The target was the cytochrome bc1 complex Rieske iron-sulfur subunit from an Actinomycetes bacterium.

Target sequence: MSRRTAFVRNNGMSEAGDPSFTILYSRCVHLGCPVQPNGPIDEDSIKKIKNVELRPVLAQSFGCPCHGGQYNAEGNRTAGPPVRSLDRYSFSIRNGKLILGELFAVGNVSGTGANATISRFPWSVPGTHVDGLESWLYPLVPSQVTG

Starting antibody Fv, with heavy (HC) and light (LC) chains each numbered sequentially: VH: EVKLHQSGAELVNPGASVKISCKAPGYTFPSIYIEWVKQRPGHGLEWIGEIEPGYGDINYNEKFKDKATFTADTSSNTAYMQLSSLTSDDSAVYYCAKDNIIYWGQGTTVTVSS VL: DIELTQSPSSMYASLGERVTITCKASQDIGELLNWFQQKPGKSPKTLIYHADILEDGVPSRFSGSGSGQDYSLIISSLEFEDMGIYYCLQFYEDPDTFGGGTKLELK

Predicted complex (target, then binder):
């Protein structure tokens, strides 16, 4: 199976009046195992955009079954070997449609939902961060902010 | 917007291999899927598959799984497709593309001498 | 695999005419369909993505419509530079597949 999975939370409208979503990639940033939601998925509202299956969720935590990584509702690491937050998809809204954008690396997220401030990972390459020379040369700023 | 630049045309012998590159230059960029498409007269356009370099995910069209091999070098923002055991049926223009095949490379013509 | 059937396979039209090209999918593809143009010796150029969204820099005479299995590309007033071959592609499920193309020529 070649389908990617992301978890989408509807945050309602932002203060600017725009639809707001949190779209978390389902791959653990440690070694790439699929993270699992610790709560329910809206199975009846699953949507597909090419090879990305969007699984609707309410705010909840996520666990990696491989090495005990844990992530909160914003994708910030709360336990285990991950050294940063889950990757996210960007998006835009056009003609009433959610247009899935690019996957990007997240160092840390401050705040929640529509009020979240997302700090991109300094080298901004999605994927695992156990073998990259860049991750060993430059300490990950968001891993120092447990919040 | 990232522009895709492919390696130049190749003239190769039957049975050989060829490696085509697709460079997506950028300083720091989000993950991209690089997709590969074959075009030849009489056979239309065919999706070969895709690679996501950050997690190393690769999806081949079953038709091409024994023909094409994808690799990528994230430090240089370059994806590669190797075509093996070339025959005249492999003579085509090969494109890389991204963002669900919205943005296209310029194409690489492979000619297998017969 | 999802088949895309384009109609017509070729056509002639005059400058200023309204041109409609259709693409029928073998199943519902949820508007996950792009239209692109290819001129001889050139790389493809995307015109419309997600069935009805105009790509930046593409003239407003191009539009797309459709849902489910039936999609259309419309050129409201044909211009000289619109000659070429038009393709649809679906990205609803792997493998991505393409229509057979529609060759558009001026009368």
């Amino acid at each position: 199976m070649s389908r990617r999975t992301a978890f989408v939370r509807n945050n309602g409208m932002s203060e600017a009046g725009d639809p707001s979503f949190t779209i978390l990639y389902s791959r653990c940033v440690h070694l790439g195992c699929p993270v699992q939601p610790n709560g329910p998925i809206d199975e009846d509202s699953i949507k597909k955009i090419k090879n990305v299956e969007l699984r609707p969720v309410l705010a909840q935590s996520f666990g990696c079954p491989c090495h005990g990584g844990q992530y909160n509702a914003e994708g910030n690491r709360t336990a285990g070997p991950p050294v940063r937050s889950l990757d996210r998809y960007s998006f835009s809204i056009r003609n009433g449609k959610l247009i899935l954008g690019e996957l990007f690396a997240v160092g840390n997220v401050s705040g929640t939902g529509a009020n979240a401030t997302i700090s991109r990972f300094p080298w901004s390459v999605p994927g695992t961060h156990v073998d990259g020379l860049e991750s060993w040369l430059y300490p990950l700023v968001p891993s120092q902010v447990t919040g | 917007e990232v522009k895709l630049h492919q390696s130049g045309a190749e003239l190769v012998n039957p049975g050989a291999s060829v490696k085509i590159s697709c460079k997506a230059p950028g300083y720091t960029f989000p993950s991209i899927y690089i997709e590969w498409v074959k075009q030849r007269p009489g056979h239309g356009l065919e999706w070969i598959g895709e690679i996501e370099p950050g997690y190393g995910d690769i999806n081949y069209n079953e038709k091409f799984k024994d023909k094409a091999t994808f690799t990528a070098d994230t430090s240089s923002n370059t994806a590669y497709m190797q075509l093996s055991s070339l025959t005249s049926d492999d003579s085509a223009v090969y494109y890389c593309a991204k963002d669900n095949i919205i943005y296209w490379g310029q194409g690489t013509t492979v000619t297998v001498s017969s | 695999d999802i088949e895309l059937t384009q109609s017509p396979s070729s056509m002639y039209a005059s400058l200023g005419e309204r041109v409609t090209i259709t693409c029928k999918a073998s199943q519902d593809i949820g508007e996950l369909l792009n239209w692109f143009q290819q001129k001889p010796g050139k790389s493809p150029k995307t015109l419309i993505y997600h069935a009805d969204i105009l790509e930046d820099g593409v003239p407003s005479r191009f539009s797309g419509s459709g849902s489910g299995q039936d999609y259309s590309l419309i050129i409201s007033s044909l211009e000289f530079e619109d000659m070429g071959i038009y393709y649809c592609l679906q990205f609803y499920e792997d493998p991505d597949t393409f229509g057979g193309g529609t060759k558009l020529e001026l009368k």

Every structure and binding outcome described here was predicted by computation, not measured.

## Design 1: CDR-H1 and the light chain

The first design combined HC Phe29Tyr/Pro30Val with LC Tyr49Phe/Asp94Leu. Neither original HC residue had steady contact with the target, while LC Tyr49 and Asp94 hydrogen-bonded to target Arg94 and Asn51, respectively. Given these mutations, binding was expected to improve, and this became the best design so far.

HC Tyr29 lay against target Arg120, Phe121 and Pro122, and HC Val30 against target Glu102. LC Leu94 traded its predecessor's hydrogen bond for packing with target Met1 and Lys50, while LC Phe49 only grazed target Arg94. The added packing probably outweighed the lost hydrogen bonds, although no mutation could be credited alone.

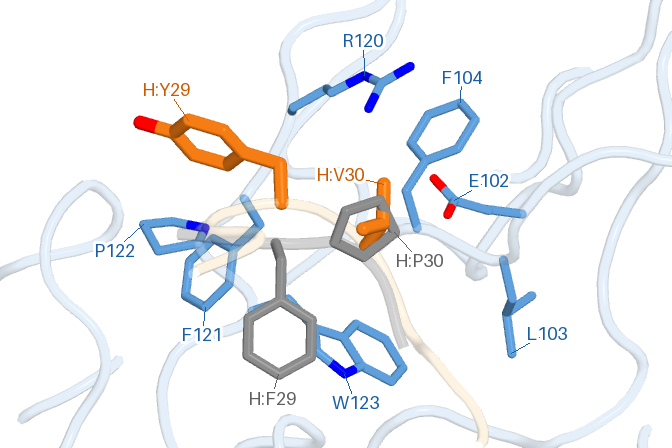
HC Phe29Tyr/Pro30Val near target Glu102, Arg120, Phe121 and Pro122, with old side chains gray, new ones orange and target residues blue. Dashes in these pictures mark polar contacts in a single prediction; a bond that most other predictions lack is treated as absent in the text.

## Design 2: HC position 55

HC Tyr55Phe removed the hydroxyl from a CDR-H2 residue that hydrogen-bonded to target Asp87 and touched Tyr25, Leu103 and Trp123. The binder ended up with about the same predicted affinity as before, and tyrosine was retained.

The phenylalanine rested against target Arg4, Leu103, Pro126 and Gly127. This alternative packing may have compensated for the missing hydrogen bond.

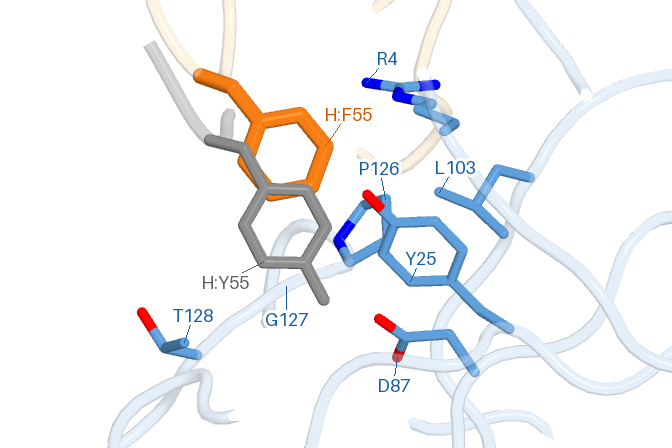
HC Tyr55Phe among target Arg4, Tyr25, Asp87, Leu103 and Pro126.

## Design 3: HC positions 33 and 99

HC Tyr33Trp/Asp99Asn changed a CDR-H1 tyrosine that hydrogen-bonded to target Arg4 and Asn51, and a CDR-H3 aspartate close to target Glu102. Predicted affinity rose above that of the best design so far, and both mutations were carried forward.

HC Trp33 packed against target Arg4 and Asn51 without the hydrogen bonds, and HC Asn99 scarcely reached target Glu102. Relief of repulsion between negative charges was a plausible explanation, as was the larger ring.

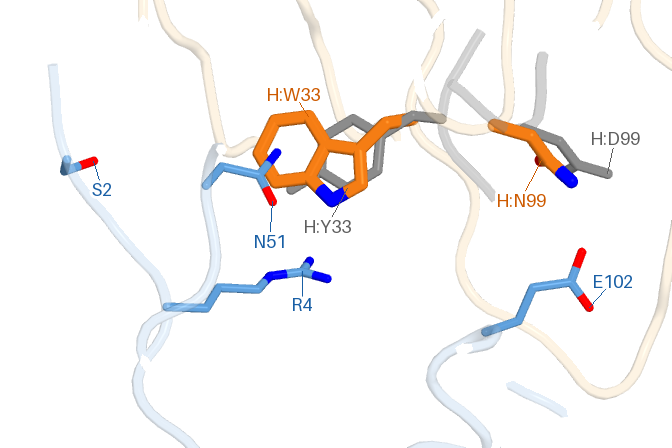
HC Tyr33Trp/Asp99Asn with target Arg4, Asn51 and Glu102.

## Design 4: HC position 33

HC Trp33Phe reduced the size of the ring lying against target Arg4 and Asn51. Its computed effect on binding was negligible, and tryptophan stayed.

Phenylalanine reached the same target residues. The extra bulk of tryptophan thus seemed unnecessary, which suggested, without proving, that charge removal had contributed in Design 3.

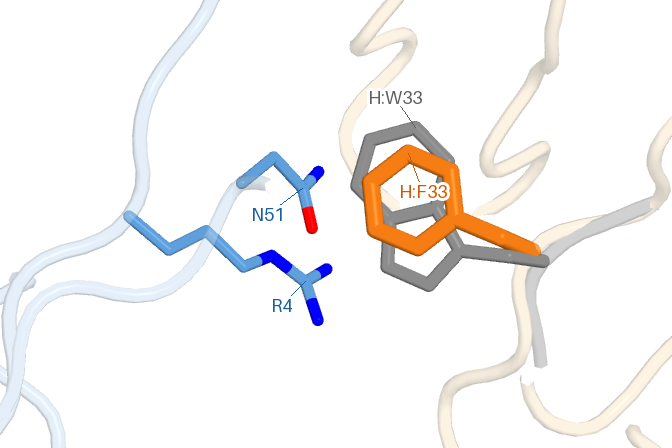
HC Trp33Phe beside target Arg4 and Asn51.

## Design 5: HC position 57

HC Asp57Tyr replaced a CDR-H2 carboxylate that formed salt bridges with target Arg4 and Arg27. The modelled interface was plausibly less stable afterward, and the mutation was dropped.

Tyrosine touched target Arg4 but could not balance its charge. HC Glu52 also lost its salt bridge to that arginine, and HC Tyr55 lost contact with target Arg27. The aspartate apparently supported a wider network around these basic residues.

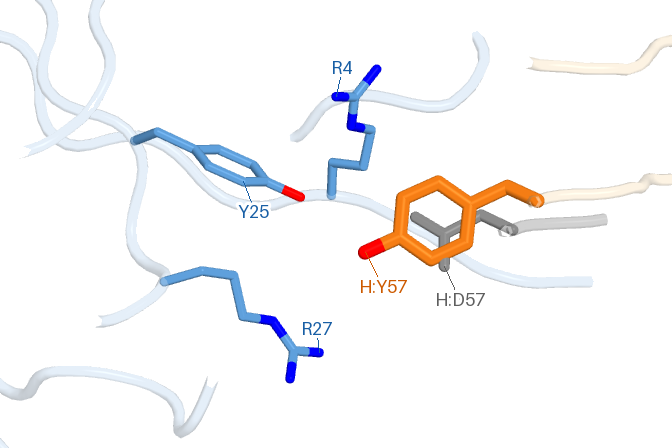
HC Asp57Tyr near target Arg4, Tyr25 and Arg27.

## Design 6: CDR-H2, CDR-L1 and CDR-L3

HC Tyr55Lys was combined with LC Glu31Asp/Leu94Met/Asp96Ser. HC Tyr55 had hydrogen-bonded to target Asp87 within a patch including Tyr25, Arg27 and Trp123. LC Glu31 and Asp96 had paired with target Lys97 and Lys50, respectively, and LC Leu94 had touched target Met1, Lys50 and Asn51. Given these mutations, binding was expected to be greatly diminished, and none was kept.

No reliable binding pose emerged, so contacts could not explain the loss. Placing a lysine near target Arg27 and removing an acid beside target Lys50 were both chemically plausible causes.

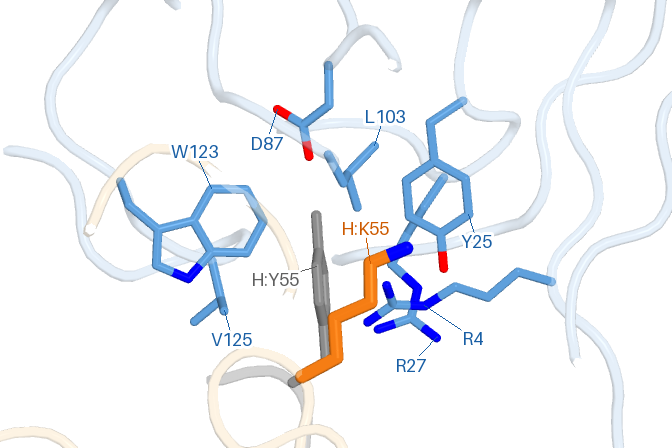
HC Tyr55Lys, overlaid on the earlier design's pose, with target Tyr25, Arg27, Asp87 and Trp123.

## Design 7: LC positions 31 and 94

LC Glu31Asp/Leu94Ala shortened both the acid paired with target Lys97 and the leucine touching target Met1, Lys50 and Asn51. The binder ended up with weaker predicted binding, so Design 3 remained the best design so far.

LC Asp31 preserved the salt bridge, but LC Ala94 reached only target Met1. A backbone hydrogen bond between HC Thr28 and target Trp123 also disappeared. Reduced packing at LC position 94 seemed the likelier cause, although the mutations were not tested separately.

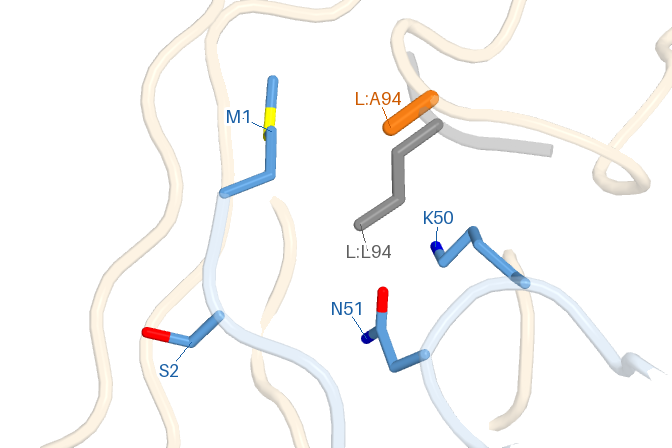
LC Leu94Ala beside target Met1, Lys50 and Asn51.

## Design 8: CDR-H2, CDR-L2 and CDR-L3

This design joined HC Glu52Trp/Asp57Phe to LC Asp52Gln/Tyr92Gln. Both HC acids had paired with target Arg4, and HC Asp57 also with target Arg27. LC Asp52 had a hydrogen bond to target Asn95 and a salt bridge to Lys97, while LC Tyr92 shared a backbone hydrogen bond with target Lys50. Predicted affinity fell far below that of the best design so far, and the set was discarded.

The binder could not be placed on the target with confidence. Removing several acids that faced basic residues may have been responsible, but this remained a chemical inference.

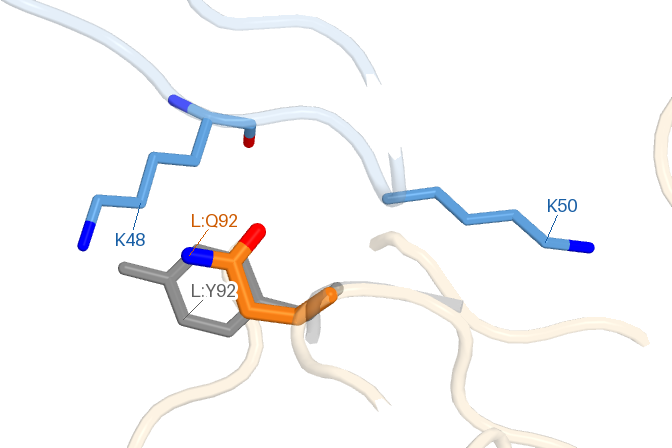
LC Tyr92Gln, overlaid on the earlier design's pose, with target Lys48 and Lys50.

## Design 9: CDR-H1 and LC position 52

HC Tyr29Trp/Val30Ile/Ser31Ile was accompanied by LC Asp52Asn. HC Tyr29 and Val30 had touched target Pro122 and Glu102, respectively. HC Ser31 had fitted against target Leu103 and Trp123, with a backbone hydrogen bond to the former, and LC Asp52 had engaged target Asn95 and Lys97. The computed effect on binding was unfavorable, and the mutations were not retained.

The enlarged HC residues only brushed the target around Ser124, and the loop lost its backbone hydrogen bonds to target Leu103 and Trp123. LC Asn52 hydrogen-bonded to target Lys97 in place of the salt bridge. Added bulk probably kept CDR-H1 from seating closely, and the lost charge may have contributed.

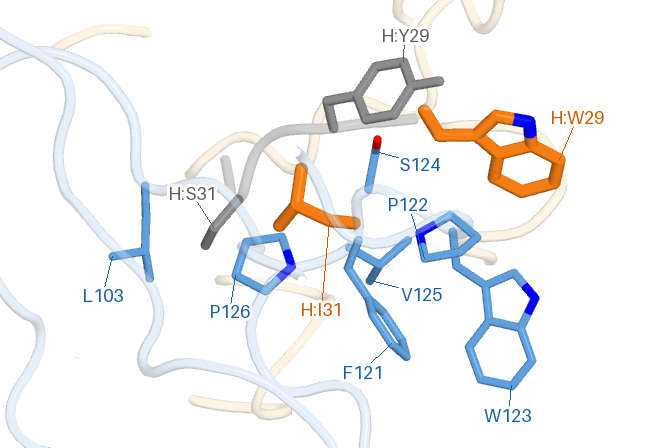
HC Tyr29Trp/Ser31Ile near target Leu103, Pro122, Trp123 and Ser124.

## Design 10: HC position 54

HC Gly54His added a side chain where CDR-H2 made only marginal contact with target Trp123 and Val125. The modelled interface was plausibly more stable afterward, and this became the best design so far.

The histidine packed against target Trp123. As the only mutation, it could be credited with the gain, most likely because its ring covered surface that glycine could not reach.

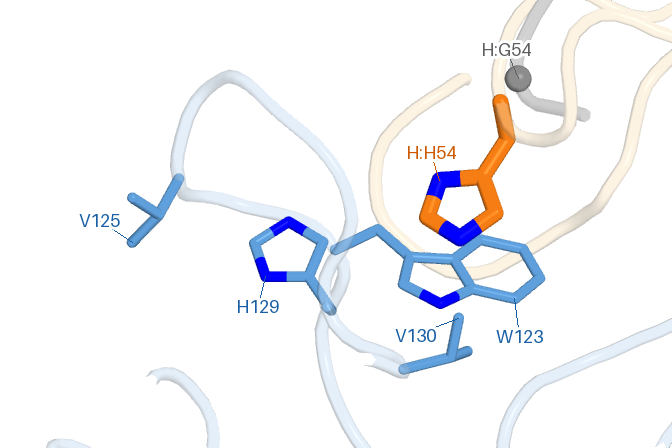
HC Gly54His beside target Trp123 and Val125.

## Design 11: CDR-H2, CDR-H3 and CDR-L2

HC Asp57Asn/Asn59Gly/Asn99Tyr was combined with LC Asp52Glu. HC Asp57 had paired with target Arg4, HC Asn59 had contacted target Met1 and the Ser2 backbone, and HC Asn99 had grazed target Glu102. LC Asp52 had bonded to target Asn95 and Lys97. Given these mutations, much weaker binding was expected, and all were set aside.

No dependable pose was available to explain the result. Loss of the charge at HC position 57 was one candidate, consistent with Design 5.

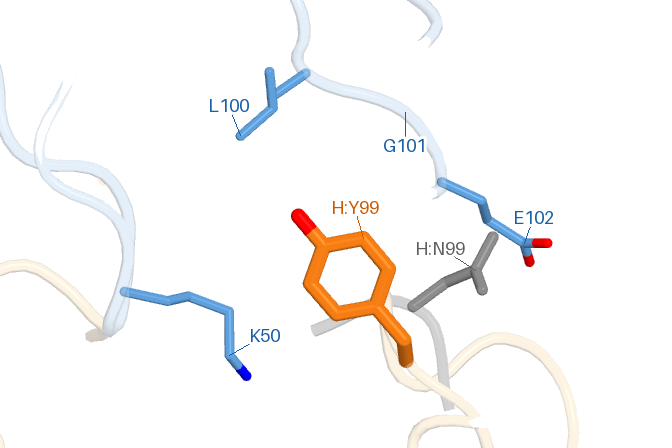
HC Asn99Tyr near target Lys50, Leu100, Gly101 and Glu102.

## Design 12: HC position 31 and LC position 49

HC Ser31Asp and LC Phe49Leu changed the serine seated against target Leu103 and Trp123 and a framework residue that skimmed target Arg94. The binder ended up with far weaker predicted binding, and neither mutation was kept.

HC Asp31 gained a salt bridge to target Arg4, while LC Leu49 had no steady contact. However, backbone hydrogen bonds to target Leu103, Trp123 and Lys50 were lost. As in Design 9, replacing the serine coincided with poorer seating of CDR-H1, for which the new polar contacts apparently could not compensate.

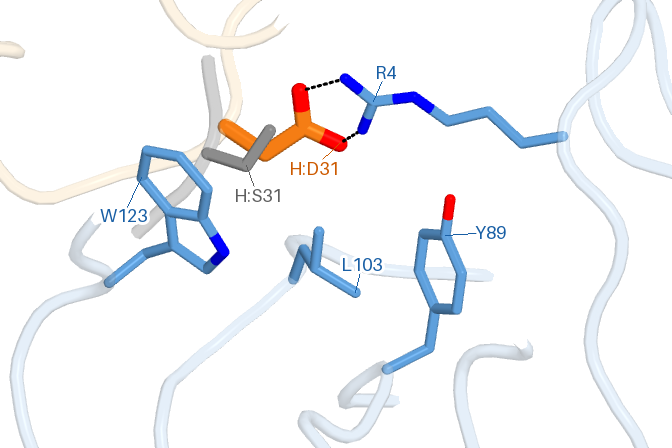
HC Ser31Asp with target Arg4, Leu103 and Trp123.

## Design 13: HC position 54 and LC position 94

HC His54Gly and LC Leu94Asp restored the starting residues at these positions. The histidine had touched target Trp123, and the leucine target Met1, Lys50 and Asn51. Predicted affinity declined sharply from the best design so far, and both reversions were rejected.

HC Gly54 again hardly reached the target, and LC Asp94 touched only target Met1, which lost contact with HC Trp47 and LC Pro95. The result supported the value of packing at the mutated sites without separating their contributions.

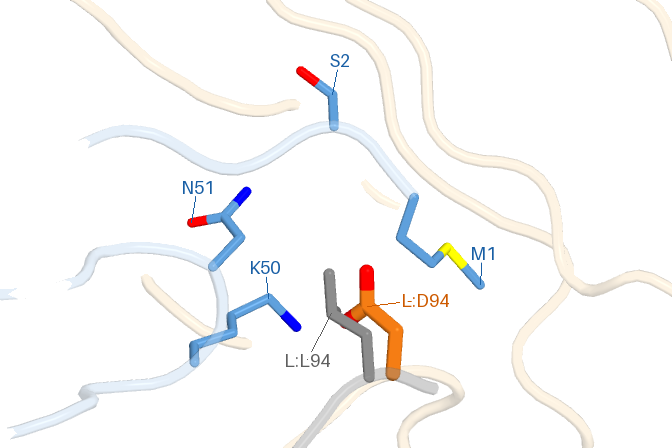
LC Leu94Asp near target Met1, Lys50 and Asn51.

## Design 14: CDR-H1, CDR-H2 and CDR-L3

HC Val30Trp/Glu50Gln/Asp57Leu was paired with LC Leu94Met. HC Val30 had touched target Glu102, HC Glu50 had a salt bridge to target Lys50 and a hydrogen bond to Asn51, and HC Asp57 had paired with target Arg4. LC Leu94 had rested on target Met1, Lys50 and Asn51. The computed effect on binding was strongly unfavorable, and the set was dropped.

The binder shifted on the target. HC Trp30 still touched target Glu102 and LC Met94 retained target Met1 and Lys50, but HC Gln50 and Leu57 scarcely met their former partners. Neutralizing these acids was the most likely cause.

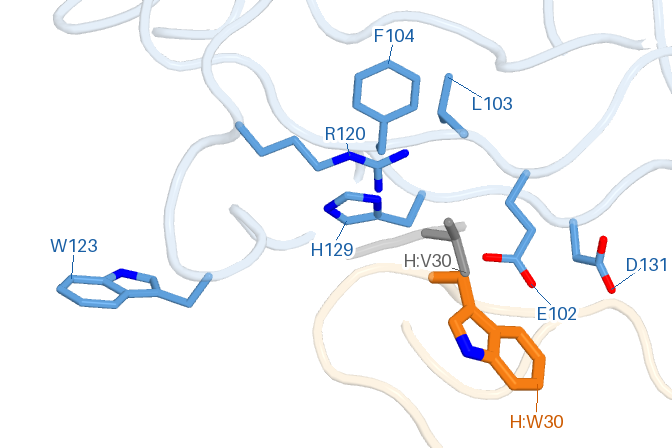
HC Val30Trp among target Glu102, Phe104, Arg120 and Trp123.

## Design 15: HC position 54 and LC position 52

HC His54Trp enlarged the ring against target Trp123, while LC Asp52His replaced the acid bonded to target Asn95 and Lys97. The modelled interface was plausibly much less stable afterward, and neither mutation was adopted.

HC Trp54 packed against target Trp123 and Val125. LC His52 hydrogen-bonded to target Lys97 but lost the salt bridge and the bonds to target Asn95. These losses pointed toward the LC mutation, although a penalty from the tryptophan could not be excluded.

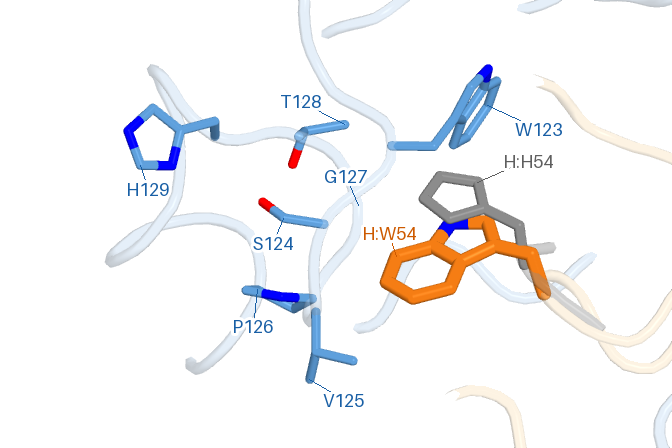
HC His54Trp beside target Trp123, Val125 and His129.

## What the predictions favored

Design 10 was the best overall, with far better predicted binding than the start and a moderately confident interface. It carried HC Phe29Tyr/Pro30Val/Tyr33Trp/Gly54His/Asp99Asn and LC Tyr49Phe/Asp94Leu.

Final sequence: VH: EVKLHQSGAELVNPGASVKISCKAPGYTYVSIWIEWVKQRPGHGLEWIGEIEPHYGDINYNEKFKDKATFTADTSSNTAYMQLSSLTSDDSAVYYCAKNNIIYWGQGTTVTVSS VL: DIELTQSPSSMYASLGERVTITCKASQDIGELLNWFQQKPGKSPKTLIFHADILEDGVPSRFSGSGSGQDYSLIISSLEFEDMGIYYCLQFYELPDTFGGGTKLELK

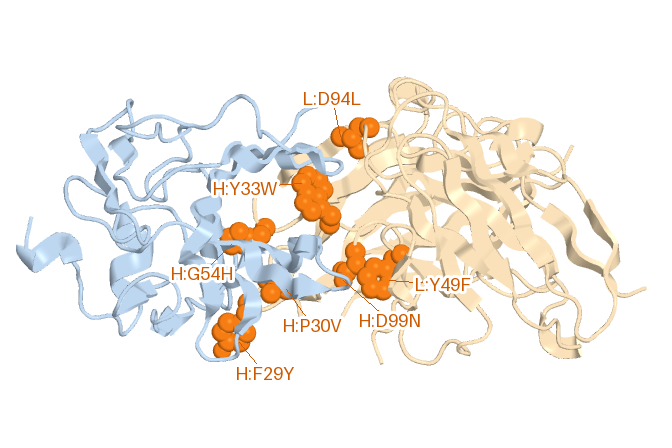
The final complex, with the target pale blue, the binder pale orange and side chains differing from the start shown as orange spheres.

The predictions favored acids facing the target's basic residues: HC Glu52 and Asp57 at target Arg4; HC Glu35, HC Glu50 and LC Asp96 at target Lys50; and LC Glu31 and Asp52 at target Lys97. Of these, only HC Asp57 was tested alone. Near target Glu102, a neutral asparagine appeared preferable to aspartate at HC position 99.

Around these charges, they favored close packing, with HC His54 on target Trp123, HC Tyr29 and Val30 along target Pro122 and Glu102, and hydrophobic LC Leu94 against target Met1, Lys50 and Asn51. Aromatic rings suited HC positions 33 and 55, where phenylalanine served about equally well. The small HC Ser31 appeared to let CDR-H1 hydrogen-bond to the target backbone.

The changes to avoid, judged mostly from combined mutations, were removing salt-bridging acids, placing a positive charge at HC position 55, shrinking or charging LC Leu94, and enlarging HC Ser31.